A nanobody against a DUF1963 domain-containing protein

A surface that mixes aromatic rings with charges of both signs poses a double problem: a binder has to cover the rings while compensating any charged group that it takes away from water. The site on this DUF1963 domain-containing protein is such a surface, with a glutamate-rich helical region beside loops that carry tyrosine, tryptophan, aspartate and arginine. Nothing here rests on a binding measurement; the structures and the outcomes are all computed.

The target sequence is: MGASGWEYFVPYQDDLGAALAALRQKVFEAQDYYWDEDEDEDDGDGLRPRPATIDGLWEDERVQEEGTHSILDMHRVLRPGEDPDYGTVQPVQPAEAHRLTGTDRPARAHVQLMEPLAERRWFGRCAVLHDAEGRPQEIWFWGFSGD

The starting nanobody is: EVQLVESGGGLVQAGGSLRLFCAASGFSFSRSLMAWLRQAPGKRREWVADILGEEFINYADSVKDRFTISRDNAKNTVSLQMNSLKPEDTAIYFCARVKPHPGFRREDPDSSYDYWGQGTQVTVSS

Predicted starting complex, target first:
């Protein structure tokens, strides 16, 4: 059917990697990720406990198969010139933004024009979004979930 | 039980071709990142190629344009077509599943792969 995805808007800071790390922790603590709460009939309790750590998510067979449907699938922001890879967030470059939106300082109003840049599960994107005065305001993180 | 079984290794002359196969079972193959690694005599295991789904494929510089990784999700197999083989391609080749953790480093065989096959020997004579 149609593709699904995830997205987050966080306050701007100039260290995109730190922004990603903080967002991942916030999402994990809020339990804002895919977790199949149903358990095998063998357990007898009816609920599967969530892991205590982000790394613990990846010990779970259902998470291994489906991912987390969240920013927790991502582990680092690419440096300029790096090729996209499994689990990376690629920042939108000014030329890329200009081609899609007509400006190298996109704002929230341009999000729909840039959303298609996230084409594949496991490969996320981020963009610095600007206010009406052209100042950095937010970082938009988004990705493709496939369901 | 997860199983990976390599086949297709053998002795081949330099400049020749060989096709390796890896039969996989016991996990959701179609969503897994699968890899080939190799270990030459006296060297550490090194990453050769990997494939996620049918679209995302990566090769080590030393094999780029000579090797082709592919997968057949209906048969749960991953393959490595090796063309223009050189004596330095001589190694034991391993099929592996990448540990499904977004922080994997393909060049770190001790922590990035959670299941391995037994390996198949490829020997390229000059």

Residues are numbered sequentially along each chain, not by an antibody scheme. Every mutation is in the binder and is made on the working design, the best variant so far, with which the result is compared.

The first design changes leucine 33 to isoleucine in CDR1, where the leucine rests against the target's Tyr86. The mutation is predicted to stabilize the complex and enters the working design. Ile33 keeps that contact and also reaches the target's Trp122, while binder Ser28 gains a backbone hydrogen bond to target Glu65. Branching nearer the backbone may fit these rings better.

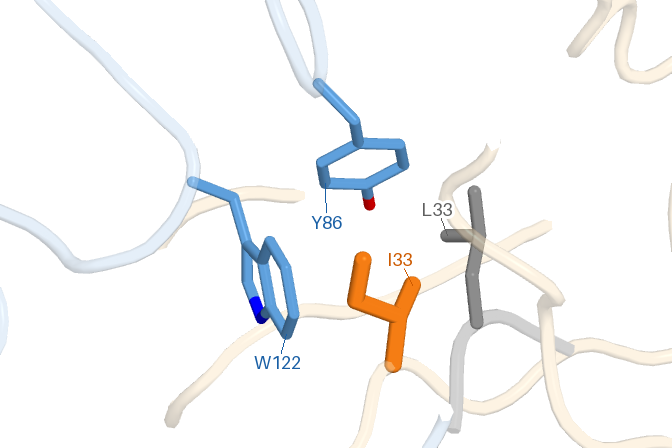
Leucine 33 to isoleucine beside target Tyr86 and Trp122, with the old side chain gray, the new one orange and target residues blue. Throughout, dashed lines are the polar contacts of just the one model drawn; some don't hold up in repeat predictions, and the text doesn't count them.

The next design returns isoleucine 33 to leucine and changes phenylalanine 56 to methionine in CDR2. The isoleucine touches the target's Tyr86 and Trp122, and the phenylalanine its Tyr86, Arg120 and Phe123. The pair ranks far worse and is set aside. No reliable binding geometry emerges, so contacts offer no explanation. Undoing the earlier gain probably contributes, but the methionine's share is unknown.

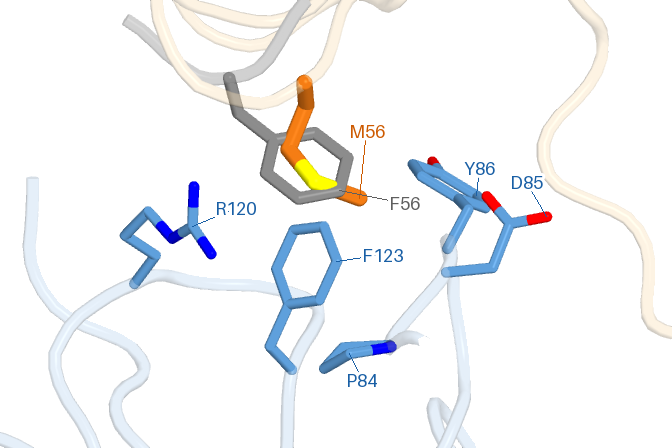
Phenylalanine 56 to methionine, near target Tyr86, Arg120 and Phe123.

At the base of CDR3, arginine 97 to serine replaces a side chain that only grazes the target's Gln64 and Glu65. The change is computed to be strongly unfavorable. Serine makes no lasting contact, and the hydrogen bond from binder Ser28 disappears. The arginine may matter through its charge, which can attract an acidic helix without close packing.

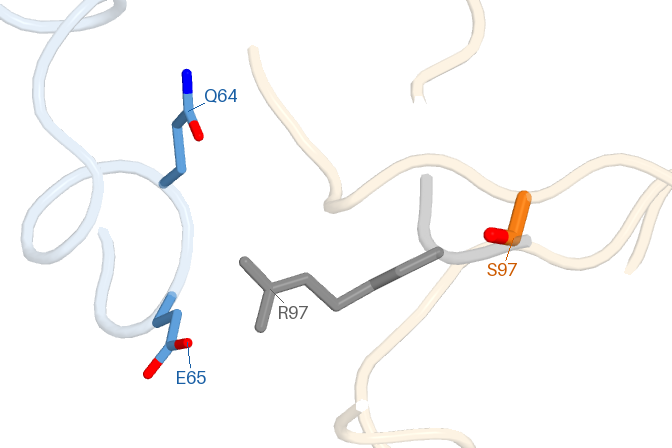
Arginine 97 to serine, with target Gln64 and Glu65.

Isoleucine 33 to methionine is then combined with proline 102 to leucine. The isoleucine lies on the target's Tyr86 and Trp122, and the CDR3 proline on its Trp58 and His75. This design ranks far worse, and the binder cannot be placed with confidence. A longer side chain at 33 or a less rigid CDR3 could be responsible.

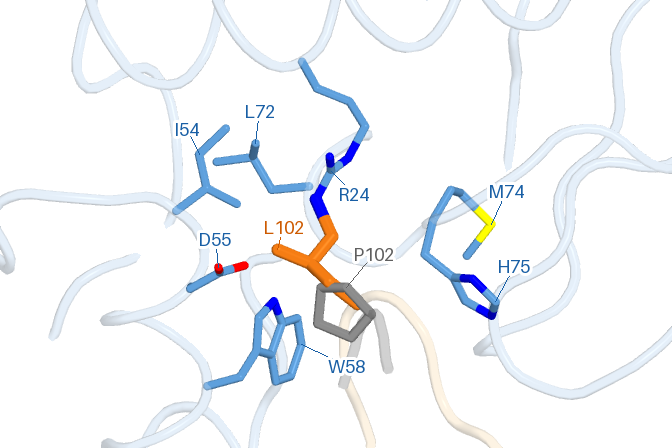
Proline 102 to leucine, among target residues including Trp58 and His75.

Another design pairs isoleucine 33 to phenylalanine with arginine 97 to asparagine, altering the contact with target Tyr86 and Trp122 and the light touch on Gln64 and Glu65. It is predicted to destabilize the complex greatly. The binder shifts, Phe33 touches only Tyr86, and CDR1 loses its links to the target's Glu65 and Glu66. Added bulk and lost charge are both plausible causes.

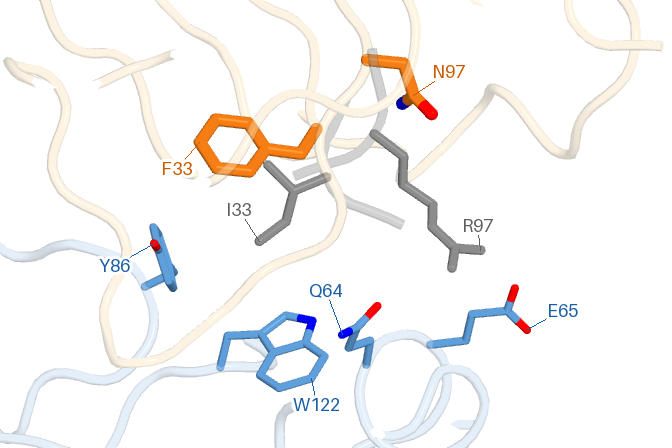
Isoleucine 33 to phenylalanine and arginine 97 to asparagine, with target Gln64, Glu65, Tyr86 and Trp122.

In CDR2, isoleucine 51 to proline alters a residue that scarcely meets the target's Tyr86. The result ranks far worse, with no dependable arrangement of the two proteins. Proline removes a backbone hydrogen-bond donor and restricts the chain, so the damage probably lies in the binder's own fold.

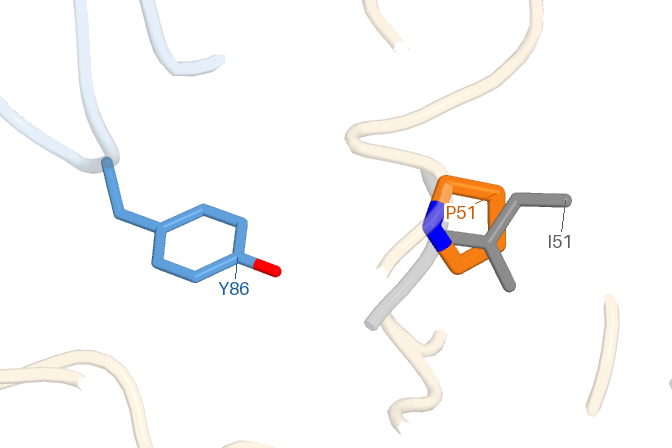
Isoleucine 51 to proline, with target Tyr86.

Two CDR3 neighbors change together, proline 100 to methionine and histidine 101 to tyrosine. The proline sits against the target's Trp122 and the histidine against its Trp58. The pair is computed to be favorable, and both mutations join the working design. Met100 spans the target's Trp58, Tyr86 and Trp122 and makes a backbone hydrogen bond to Gln64, while Tyr101 stays on Trp58. Binder Arg97 also gains a salt bridge to target Glu61. Filling the space among the rings is a likely benefit, although neither mutation is tested alone.

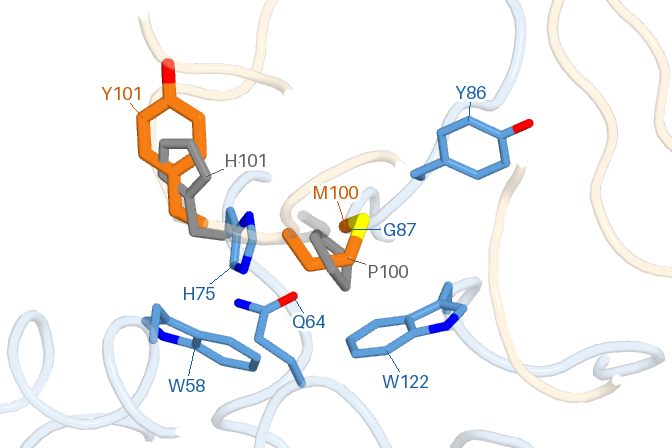
Proline 100 to methionine and histidine 101 to tyrosine, with target Trp58, Gln64, Tyr86 and Trp122.

Leucine 52 to arginine and phenylalanine 56 to proline both fall in CDR2. The leucine covers the target's Tyr86 and Trp122, and the phenylalanine its Tyr86, Arg120 and Phe123. The design ranks far worse. Arg52 keeps Trp122 but leaves Tyr86 and lies against the target's Arg121, while Pro56 no longer reaches Arg120. Charge repulsion may contribute, as may a constrained loop.

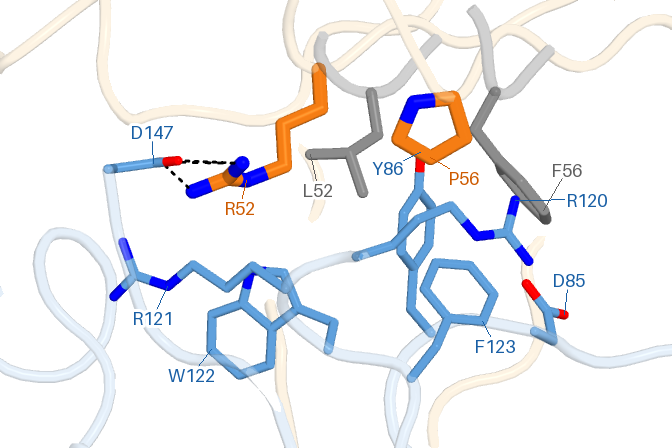
Leucine 52 to arginine and phenylalanine 56 to proline, with target Tyr86, Arg120, Arg121, Trp122 and Phe123.

Isoleucine 33 to proline, together with phenylalanine 104 to glutamine in CDR3, changes two residues that now lean on the target's Tyr86. The combination is computed to be unfavorable. Pro33 still meets the ring, but Gln104 hardly does, and binder Asp50 no longer rests on it. Poorer coverage of this tyrosine may explain the loss, which cannot be assigned to either mutation.

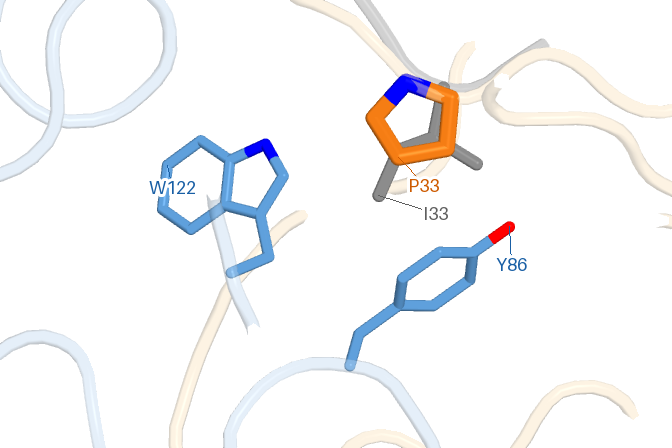
Isoleucine 33 to proline, with target Tyr86 and Trp122.

Within CDR3, proline 102 to glutamate accompanies arginine 106 to asparagine. The proline contacts the target's Trp58, and the arginine forms a salt bridge with its Asp85. Together they are predicted to destabilize the complex severely. Glu102 pairs with target Arg24 but sits near the like charge of Asp55. Asn106 lets go of the target, and binder Phe104 comes off Tyr86. Although binder Arg105 takes over the bridge to Asp85, the new ion pairs apparently do not repay these costs.

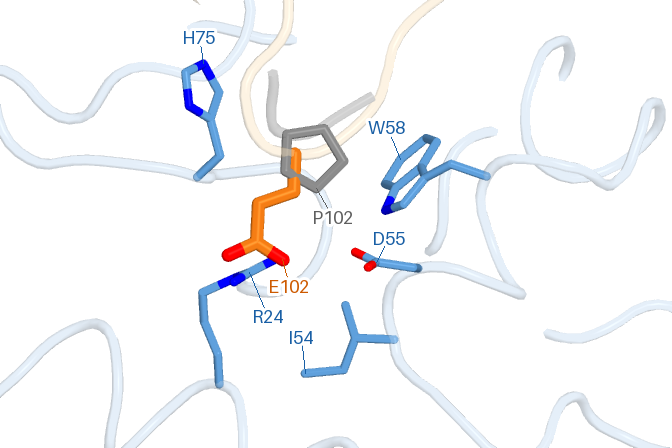
Proline 102 to glutamate, with target Arg24, Asp55 and Trp58.

Methionine 100 to leucine revisits the residue lying among the target's Trp58, Tyr86 and Trp122. It ranks better and is carried forward. Leucine touches the same rings and keeps the backbone hydrogen bond to target Gln64, so the contacts do not explain the gain. Perhaps the less flexible side chain gives up less freedom on burial.

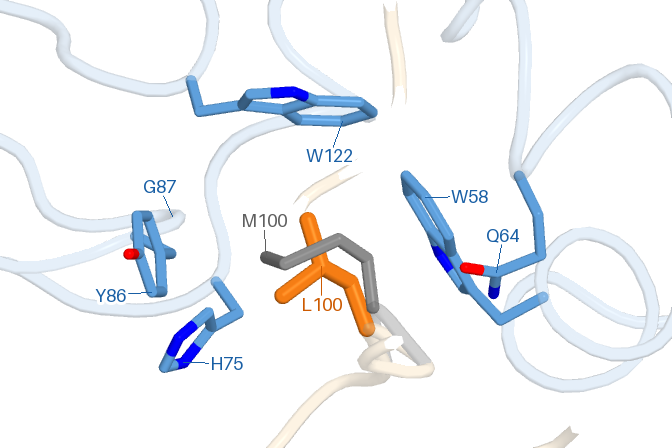
Methionine 100 to leucine, with target Trp58, Gln64, Tyr86 and Trp122.

Arginine 97 to phenylalanine is next joined with proline 102 to glutamate. By now the arginine bridges the target's Glu61 and Glu65, while the proline remains on its Trp58. The design is computed to be highly unfavorable. Phe97 lies against target Gln64 and Glu65, and Glu102 only brushes Arg24 and His75. Both the lost salt bridges and the lost ring contact could matter.

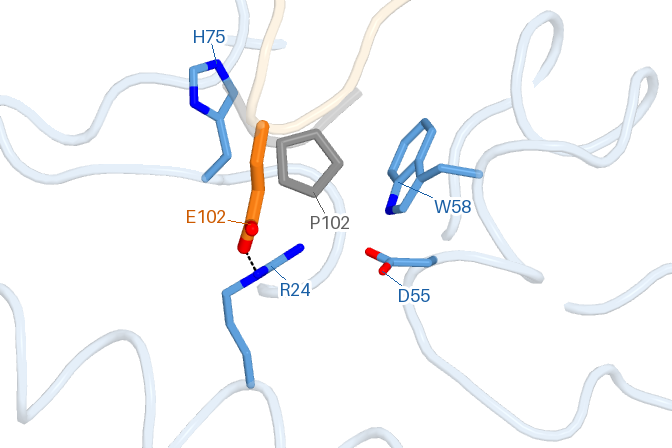
Proline 102 to glutamate, with target Arg24, Asp55, Trp58 and His75.

Glycine 53 to aspartate adds a side chain at a CDR2 position with no persistent target contact. The ranking is essentially unchanged, and the working design keeps glycine. Asp53 does form a salt bridge with the target's Arg120, but the cost of stripping water from both charges may cancel the attraction.

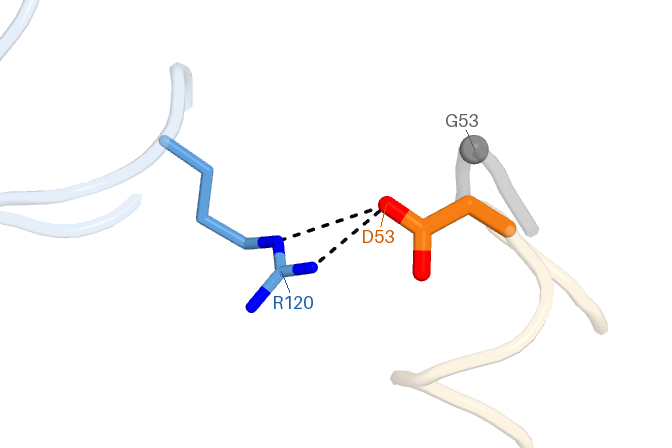
Glycine 53 to aspartate, with target Arg120.

Serine 28 to aspartate in CDR1 comes with glycine 103 to arginine in CDR3. The serine touches the target's Glu65 and makes a backbone hydrogen bond to it, whereas the glycine just skims target His75. This design ranks far worse. Asp28 lies near target Glu66, Arg103 finds no stable partner, and the binder moves, breaking its Lys99 salt bridge to Glu59 and its Leu100 contacts with Trp58 and Gln64. Repulsion from the acidic helix or loss of glycine's flexibility could drive the shift.

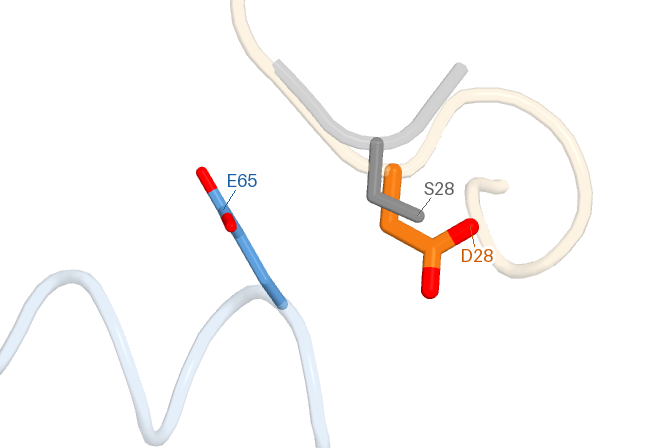
Serine 28 to aspartate, with target Glu65.

Isoleucine 51 to phenylalanine enlarges a residue at the fringe of the target's Tyr86. It is predicted to destabilize the complex. The new ring makes equally little contact, while binder Phe56 loses target Arg120 and binder Arg97 loses its bridge to Glu65. As with proline here, the effect seems indirect, suggesting that isoleucine supports the binding loops.

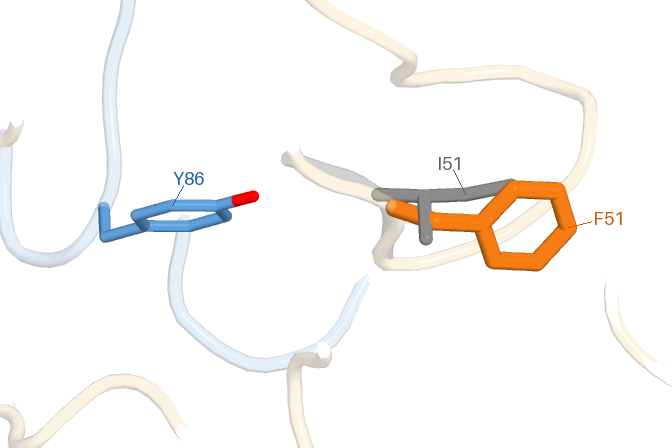
Isoleucine 51 to phenylalanine, with target Tyr86.

Arginine 97 to threonine, made alone, replaces the partner of the target's Glu61 and Glu65. It is computed to be very unfavorable. Threonine holds no steady contact, and binder Ser28 also parts from Glu65. Together with the serine result, this points to a need for a long, positive side chain facing the acidic helix.

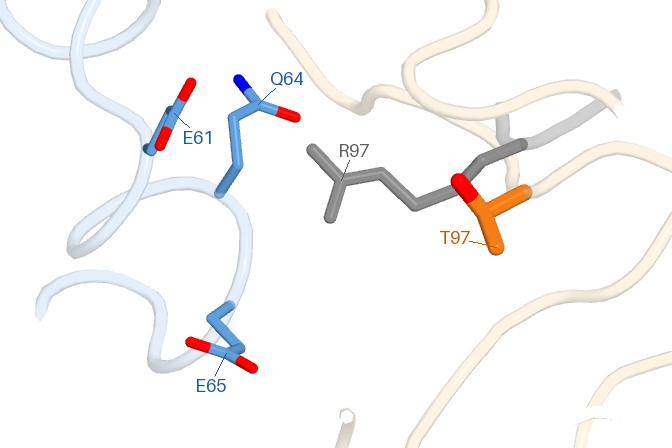
Arginine 97 to threonine, with target Glu61, Gln64 and Glu65.

Isoleucine 33 to asparagine puts an amide where hydrocarbon meets the target's Tyr86. The design ranks far worse. Asn33 makes only glancing contact, binder Asp50 loses its hydrogen bond to that tyrosine, and binder Ser28 leaves Glu65. A polar group of similar size seems a poor substitute for the isoleucine's nonpolar surface and shape.

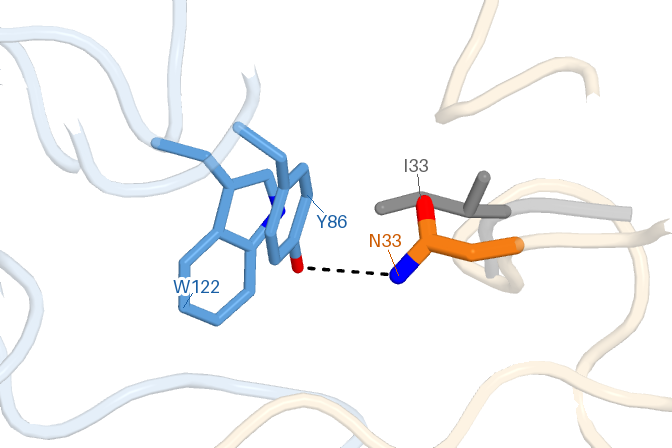
Isoleucine 33 to asparagine, with target Tyr86 and Trp122.

Phenylalanine 56 to valine shortens the side chain touching the target's Tyr86, Arg120 and Phe123. The effect is computed to be about neutral, and phenylalanine stays. Valine retains only Phe123, which suggests that the ring's other contacts add little.

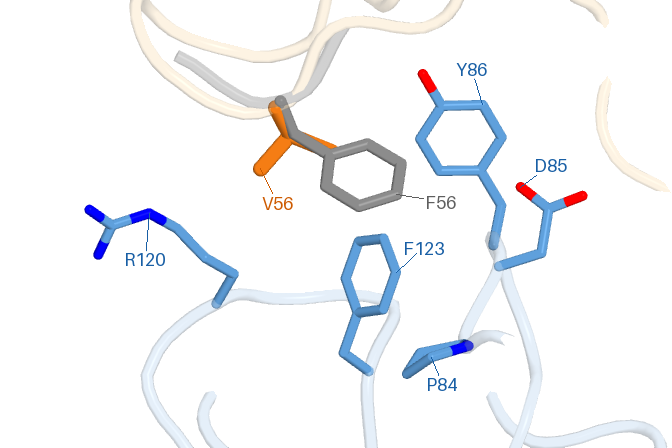
Phenylalanine 56 to valine, with target Tyr86, Arg120 and Phe123.

The best design of the series carries leucine 33 to isoleucine, proline 100 to leucine and histidine 101 to tyrosine. It ranks far better than the start, and its interface is predicted with confidence.

Its sequence is: EVQLVESGGGLVQAGGSLRLFCAASGFSFSRSIMAWLRQAPGKRREWVADILGEEFINYADSVKDRFTISRDNAKNTVSLQMNSLKPEDTAIYFCARVKLYPGFRREDPDSSYDYWGQGTQVTVSS

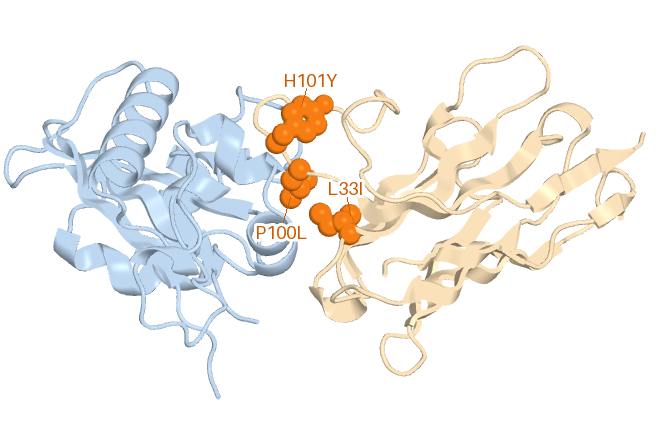
The whole final complex, with the target pale blue, the binder pale orange and side chains that differ from the start as orange spheres.

On this target, the predictions favor well-fitted nonpolar side chains over Trp58, Tyr86 and Trp122. Binder Leu100 reaches all of these rings and ranks above methionine, and Ile33 ranks above leucine and far above asparagine. The binder's Leu52, Pro102 and Phe104 complete the cover, although their replacements are seen only in double mutations, and its Asp50 hydrogen-bonds to Tyr86. Tyr101 has no demonstrated benefit of its own.

Around the rings, the predictions favor positive charge facing the target's acids, above all binder Arg97 against Glu61 and Glu65. The binder's Arg31, Lys99 and Arg106 pair with target Glu66, Glu59 and Asp85, respectively. Binder Ile51 is best retained despite its slight contact, whereas position 56 accepts valine and a salt bridge from position 53 brings no predicted gain. The clearest things to avoid are removing the arginine at 97, making 33 polar and putting proline at 51. Less certainly, the predictions also argue against acids at 28 or 102 and arginine at 52, each of which can land beside a like charge on the target.